# Varying a minibinder against SorB

The binder covers a patch of SorB, the cytochrome subunit of a bacterial sulfite dehydrogenase, that is made largely of loops rich in glycine and proline. Their exposed backbone offers hydrogen bonds, while hydrophobic side chains and a few glutamates line the loops and neighboring helices.

Target sequence: MIHSLSRLGAFTAVTFALAAPAAFAQSNDEMLELGREVFLERAEPACGLCHTLADAETDGGIGPILDELQPSTDQVRLAVTLGVGPMQPYTDLSEEEIEALAFYVATVTGGTVSEEEEDAEAAE

The starting binder, with 89 residues and three helices: SAFEARKTKEIVAFYNKNLDHYLGFRKFLIDQAKNKALSKAERTAPFHRYVAERKGQFDEHLAFRNSMMRLARAHGDKKLAFTVFLLLS

This is the structural model for those sequences.
Amino acid sequence: MIHSLSRLGAFTAVTFALAAPAAFAQSNDEMLELGREVFLERAEPACGLCHTLADAETDGGIGPILDELQPSTDQVRLAVTLGVGPMQPYTDLSEEEIEALAFYVATVTGGTVSEEEEDAEAAE
Amino acid sequence: SAFEARKTKEIVAFYNKNLDHYLGFRKFLIDQAKNKALSKAERTAPFHRYVAERKGQFDEHLAFRNSMMRLARAHGDKKLAFTVFLLLS
């Protein structure tokens, strides 16, 4: 007699539940690490060629000192995406790299890190 | 305010006076980045030479930009500070 009590409770084990799509979530530490890597290495030209930033130990002197400028995340994103003054746009950086760079520079200089306040900073 | 309007005109005038310098520098940087035959180390000397040959223009620009940003911040003028950021930073 082959018994069938086999699996009636067993196949409930597995969960396709909610391994939330963690691929889109990064910790603040991971964003800082990526942002610093973009600043020092991935950006071409490297940001430190023109900018002083104490955390990155760069001493470029032809652009603003970023520790003094204290740019917001929105200001960094704007500058890198569109260019400002003599600074060229960085068209080869991915969206993730730009966001990490903006988060890094704003965080280590004490600039505003906020998505809710983006338009307010651009206002009069 | 009359102050903000006057300083905005000065910034725009300075920007227009230096526009060829800004565009020339942007083009130089973009062209250097496109040259895949050079390493980052090989790009450093041409960069420093470009800046050294134009030191007066780079120094004048940074001094003016910093002066205008300090004025905007001292007056709490966020609109003027944003103008300095967009045109001179």
């Amino acid at each position: 007699m082959i018994h069938s009590l086999s699996r009636l409770g067993a196949f409930t084990a597995v969960t396709f539940a909610l391994a939330a799509p963690a691929a889109f979530a990064q910790s603040n530490d991971e964003m800082l690490e990526l942002g610093r890597e973009v600043f020092l290495e991935r950006a071409e030209p490297a940001c430190g060629l023109c900018h002083t930033l104490a955390d990155a130990e760069t001493d470029g002197g032809i652009g603003p000192i970023l520790d003094e400028l204290q740019p917001s995340t929105d200001q960094v994103r704007l500058a890198v995406t569109l260019g400002v003054g003599p600074m060229q746009p960085y068209t080869d950086l991915s969206e993730e790299e730009i966001e990490a760079l903006a988060f890094y520079v704003a965080t280590v200089t004490g600039g505003t890190v906020s998505e809710e306040e983006e338009d307010a900073e651009a206002a009069e | 305010s009359a102050f903000e309007a006057r300083k905005t005109k000065e910034i725009v005038a300075f920007y227009n006076k230096n526009l060829d310098h800004y565009l020339g520098f942007r083009k130089f940087l973009i062209d250097q980045a496109k040259n895949k035959a050079l390493s980052k180390a090989e790009r450093t000397a041409p960069f420093h030479r470009y800046v050294a040959e134009r030191k007066g223009q780079f120094d004048e620009h940074l001094a003016f930009r910093n002066s205008m940003m300090r004025l905007a911040r001292a007056h709490g003028d966020k609109k003027l500070a944003f103008t300095v950021f967009l045109l001179l930073s």

All structures here are computed, and every verdict on binding comes from a prediction about the interface, with nothing measured. Each round changes the template, meaning the best design so far, and is compared with it.

## Round 1: F85Q

Binder F85, in helix 3, rests against target Q75 and V84. With glutamine there, predicted affinity is essentially unchanged, so the template stays. The new side chain leaves V84, touches target L69 and hydrogen-bonds to Q75, perhaps trading a hydrophobic contact for a polar one of similar worth.

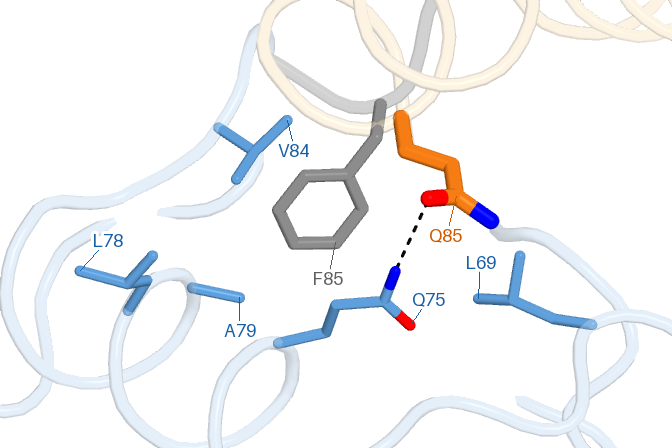
F85Q, with the old side chain in gray, the new one in orange, and target residues including L69, Q75 and V84 in blue. In every panel, a dashed line is a polar contact in that particular model; the text follows the consensus of the predictions, so the two can differ.

## Round 2: L86Y

Binder L86 makes a backbone-to-backbone hydrogen bond with target G85. Tyrosine leaves predicted affinity about level and is not kept. The bond disappears and the ring meets target L78, which may offset the loss.

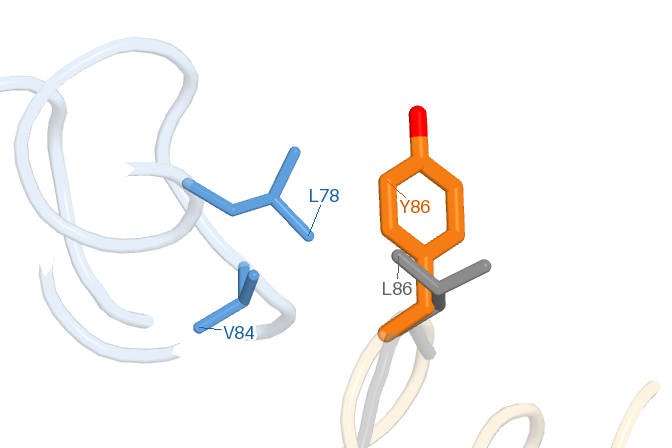
L86Y beside target L78 and V84.

## Round 3: R65H

In helix 2, binder R65 lies against target P64. Predicted affinity increases with histidine, and R65H enters the template. H65 still touches P64, and binder L62 now joins it, although binder R43 loses its packing with target E44. A compact ring may fit the proline better than a long, charged chain does.

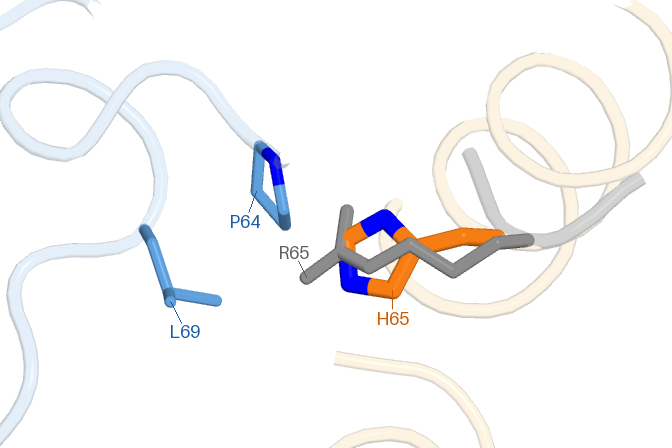
R65H with target P64 and L69.

## Round 4: R54H/F82Y

Binder R54 has no lasting contact with the target, and binder F82 only grazes target Q75. Together the changes make no real difference to predicted affinity, and neither is carried forward. H54 finds no partner and Y82 brushes target Q75 and L78, so both seem peripheral.

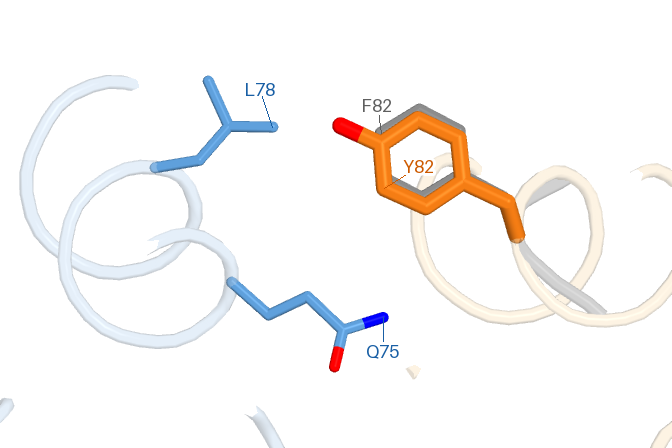
F82Y near target Q75 and L78.

## Round 5: L29N

Binder L29, in helix 1, sits against target P45 and Q88. Asparagine increases predicted affinity and becomes part of the template. It keeps both contacts and adds a hydrogen bond to Q88. An amide is plausibly a better neighbor for that glutamine than a purely hydrophobic side chain.

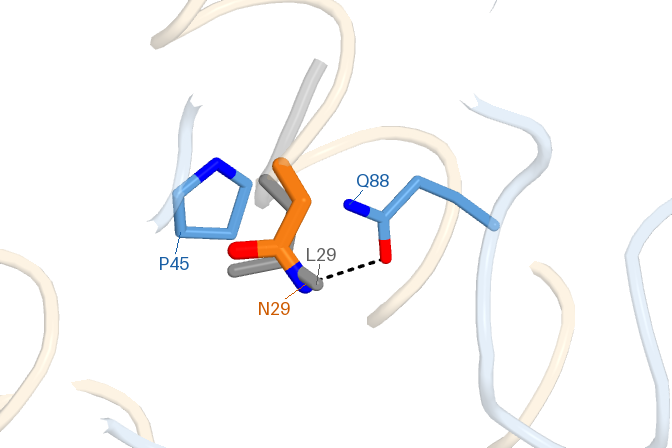
L29N with target P45 and Q88.

## Round 6: E4R/Y22I

Binder E4 makes no stable target contact, while binder Y22 leans on target G85 and P86. The pair brings an increase in predicted affinity, and the template takes both changes.

R4 stays out of contact, and I22 only skims the loop. Elsewhere, binder R26 gains contact with target P86 and binder K40 forms a salt bridge with target E44, while binder N29 loses its hydrogen bond to target Q88. Removing the bulky ring may let helix 1 settle differently, but neither change is tested alone, so the credit cannot be divided.

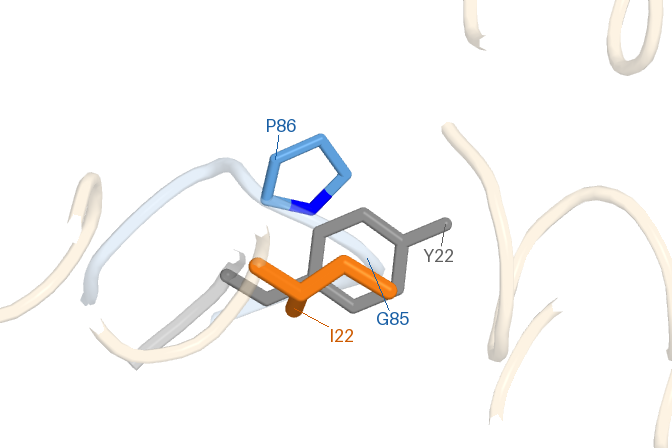
Y22I next to target G85 and P86.

## Round 7: I30N

Binder I30 touches target Q88. Predicted affinity holds steady with asparagine, and the template keeps isoleucine. N30 reaches the same glutamine without gaining a hydrogen bond, suggesting that simple contact is enough here. The salt bridge from binder K40 to target E44 drops out at no evident cost.

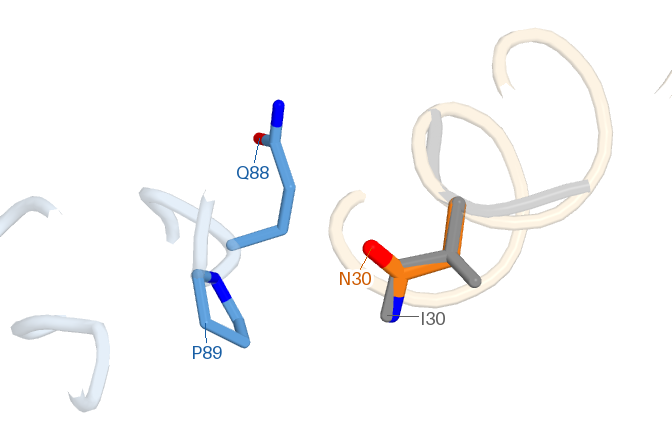
I30N alongside target Q88 and P89.

## Round 8: L62R

Binder L62, in helix 2, covers target G63 and P64. Swapping in arginine has little effect on predicted affinity, so leucine stays. R62 gives up that packing for a hydrogen bond to the backbone of target G61, possibly an even exchange. Binder R43 and F47 also lose packing with target E44 and I62, respectively.

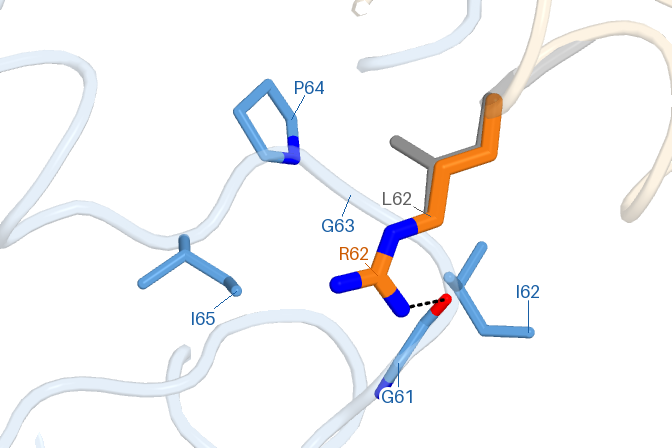
L62R by the target stretch from G61 to I65.

## Round 9: A5E/L62K

Lysine now replaces binder L62 over target G63 and P64, and glutamate replaces binder A5, which has no regular target partner. Predicted affinity is about the same, and both changes are left behind. E5 makes no lasting contact, while K62 touches target G61 and bonds to its backbone. This loop appears to accept either hydrophobic cover or a long hydrogen-bond donor.

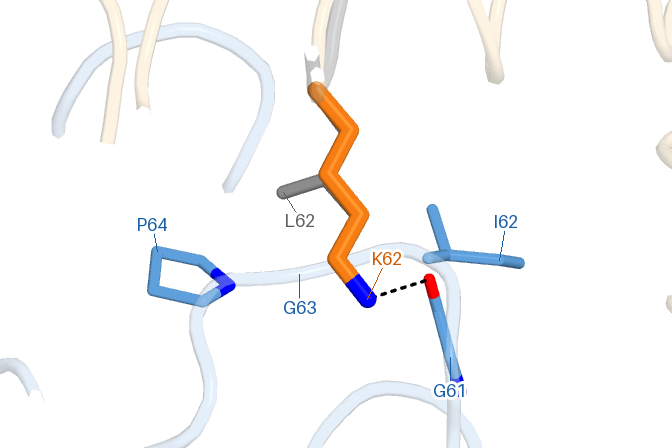
L62K with target G61, I62, G63 and P64.

## Round 10: R73K

Binder R73 hydrogen-bonds to the backbone of target E68 and L69 and also lies against L69. With lysine, predicted affinity scarcely moves, and the template is unchanged. K73 loses the packing but preserves the bonds, which are probably the main job of this position.

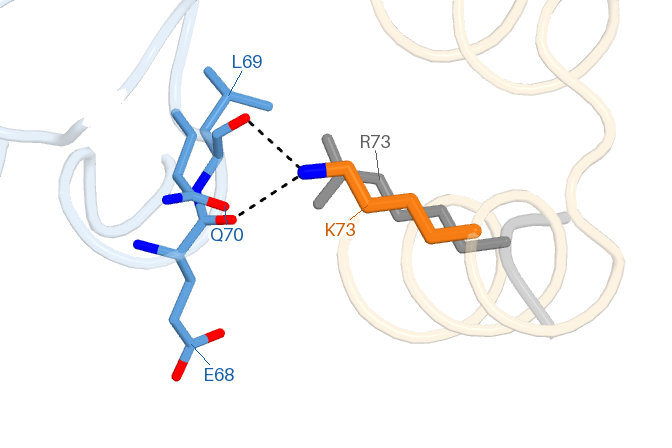
R73K near target E68, L69 and Q70.

## Round 11: R43S/S89I

Binder R43, in helix 2, rests on target E44 and forms a salt bridge with it. S89, at the binder's C terminus, lightly brushes target P64, L69 and V84 through P86. Predicted affinity decreases when both are changed, and the pair is dropped.

S43 no longer holds on to the target, and binder K40 also loses its bridge to E44. I89 settles against target P64, L69 and V84. Leaving the glutamate without either positive partner is a likely cause, although the larger terminal residue could contribute too.

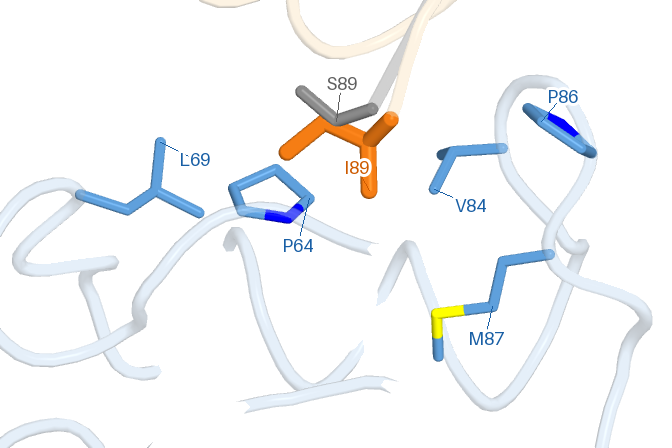
S89I among target P64, L69, V84, P86 and M87.

## Round 12: R26L

Binder R26 runs along target G83, P86, M87 and Q88 and hydrogen-bonds to the backbone of target G85. Leucine causes a large decrease in predicted affinity, so arginine remains. L26 retains only the P86 contact, and the bridge from binder K40 is also absent. Leucine is probably too short to follow this loop, and its side chain cannot donate a hydrogen bond.

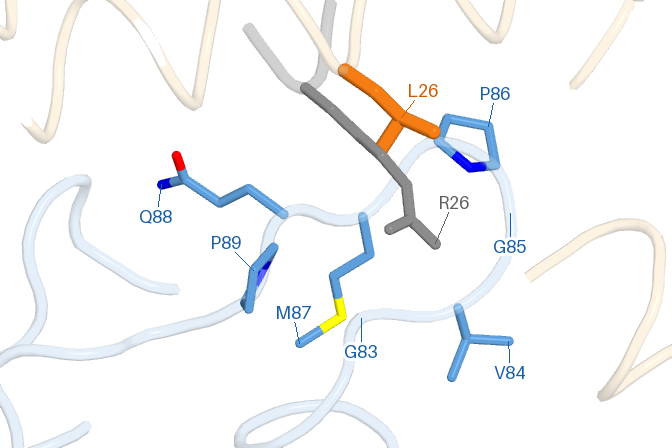
R26L against the target loop from G83 to P89.

## Round 13: F82Y

Binder F82, in glancing contact with target Q75 and L78, now becomes tyrosine on its own. Predicted affinity shows no clear shift, and the change is not adopted. Y82 meets the same residues just as lightly, so its hydroxyl seems to add little, in line with round 4.

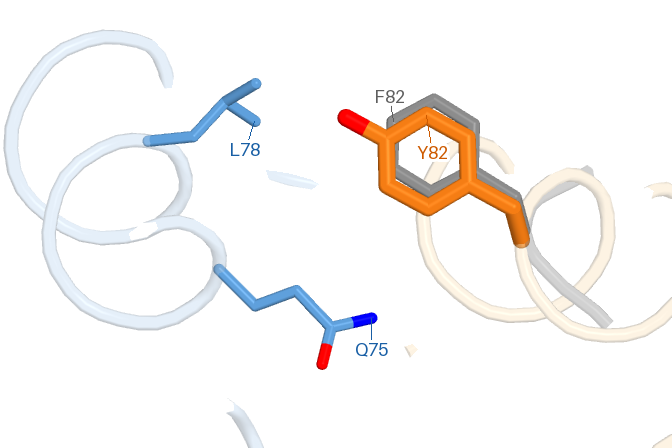
F82Y with target Q75 and L78.

## Round 14: I22L

Binder I22 only just reaches target G85 and P86. Leucine gives much the same predicted affinity, leaving isoleucine in the template. L22 sits more firmly against both residues, so closer packing here apparently brings no benefit by itself.

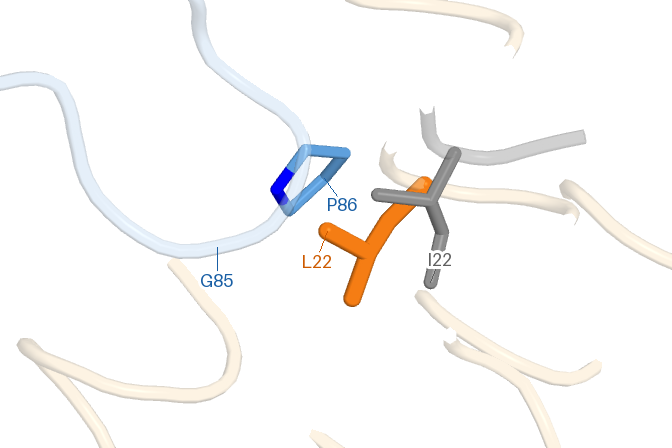
I22L beside target G85 and P86.

## Round 15: R26K

Lysine replaces binder R26, which bonds to the backbone of target G85 and contacts target G83, P86, M87 and Q88. Predicted affinity stays level, and the template retains arginine. K26 loses G83 but keeps the hydrogen bond and the other contacts. Set beside leucine, this suggests that the position needs a long chain ending in a positively charged donor.

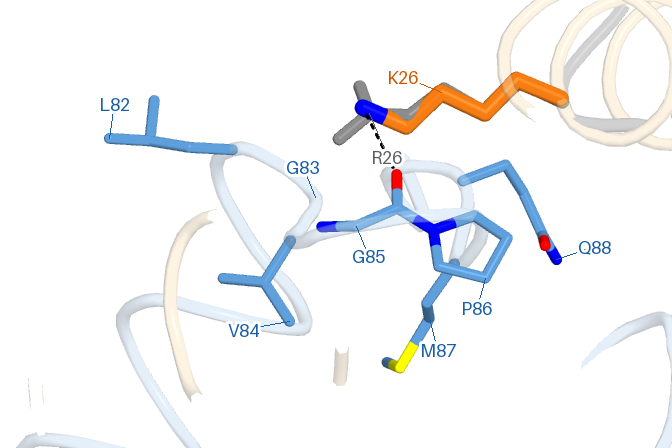
R26K along target L82 through Q88.

## Round 16: F47Y

Binder F47, in helix 2, nestles against target L49, C50 and I62. Tyrosine produces no appreciable change in predicted affinity and is set aside. The ring keeps those contacts and adds a hydrogen bond to the backbone of L49. That bond may only repay the cost of taking the hydroxyl out of water.

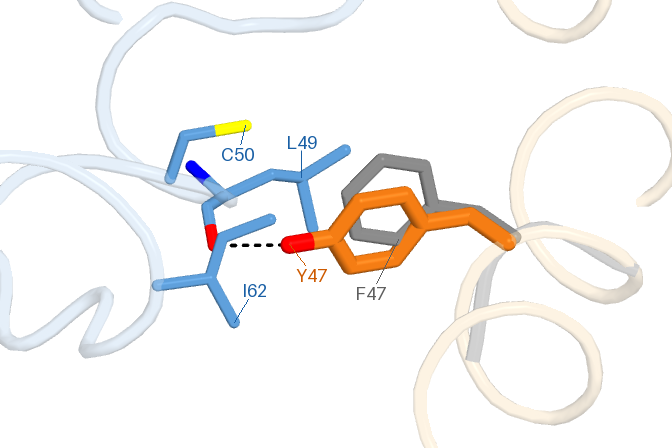
F47Y with target L49, C50 and I62.

## Round 17: F82W

Tryptophan takes the place of binder F82, which skims target Q75 and L78. Predicted affinity is effectively flat, so the template stands. The larger ring makes fuller contact with both, while target E44 loses its bridge to binder K40 and its packing with binder R43. The contacts do not show whether these effects cancel or simply matter little.

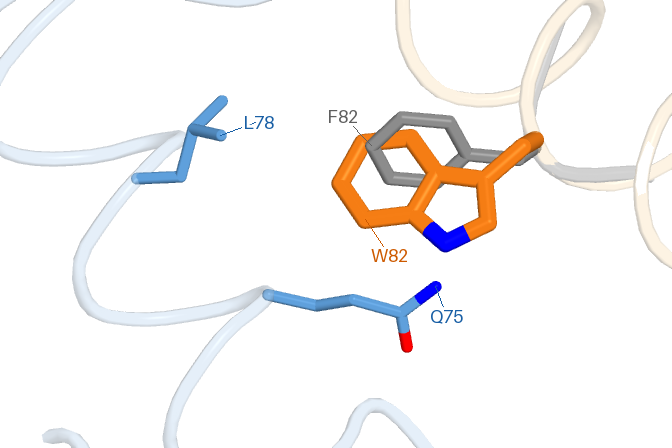
F82W next to target Q75 and L78.

## The best design: E4R/Y22I/L29N/R65H

The top-ranked design carries the changes from rounds 3, 5 and 6. Its predicted affinity is far higher than that of the starting binder, and its interface is modelled with confidence.

Final sequence: SAFRARKTKEIVAFYNKNLDHILGFRKFNIDQAKNKALSKAERTAPFHRYVAERKGQFDEHLAFHNSMMRLARAHGDKKLAFTVFLLLS

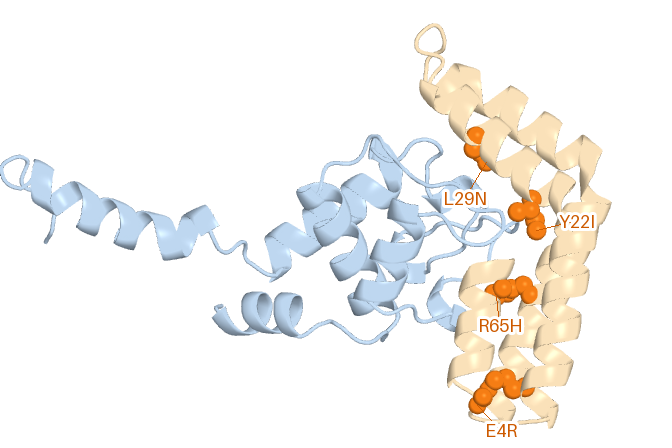
The whole final complex, with the target in pale blue, the binder in pale orange and the side chains of E4R/Y22I/L29N/R65H as orange spheres.

## What SorB wants from a binder

The predictions most clearly favor a long, positive side chain at binder position 26, lying along the target loop from G83 to Q88 and bonding to the G85 backbone. Arginine and lysine both serve. Nearby, they prefer asparagine to leucine at binder position 29, facing target Q88. Isoleucine and leucine do equally well at position 22, although the gain over tyrosine is seen only together with E4R.

On helix 2, the predictions favor histidine over arginine at position 65, against target P64. The best design also has an aromatic ring at 47 on target L49, C50 and I62, a positive donor at 73 for the backbone of target E68 and L69, and K40 and R43 paired with target E44. Binder F25 and H61 cover target P86, and binder V51 and F58 cover target I62, but these positions are never varied.

Binder positions 30, 62, 82, 85 and 86 tolerate the changes tried, and an extra hydrogen bond or a larger ring does not reliably increase predicted affinity. What the predictions argue against is the R43S/S89I combination, which strips target E44 of its salt bridges, and above all a shorter hydrophobic residue such as leucine at binder position 26.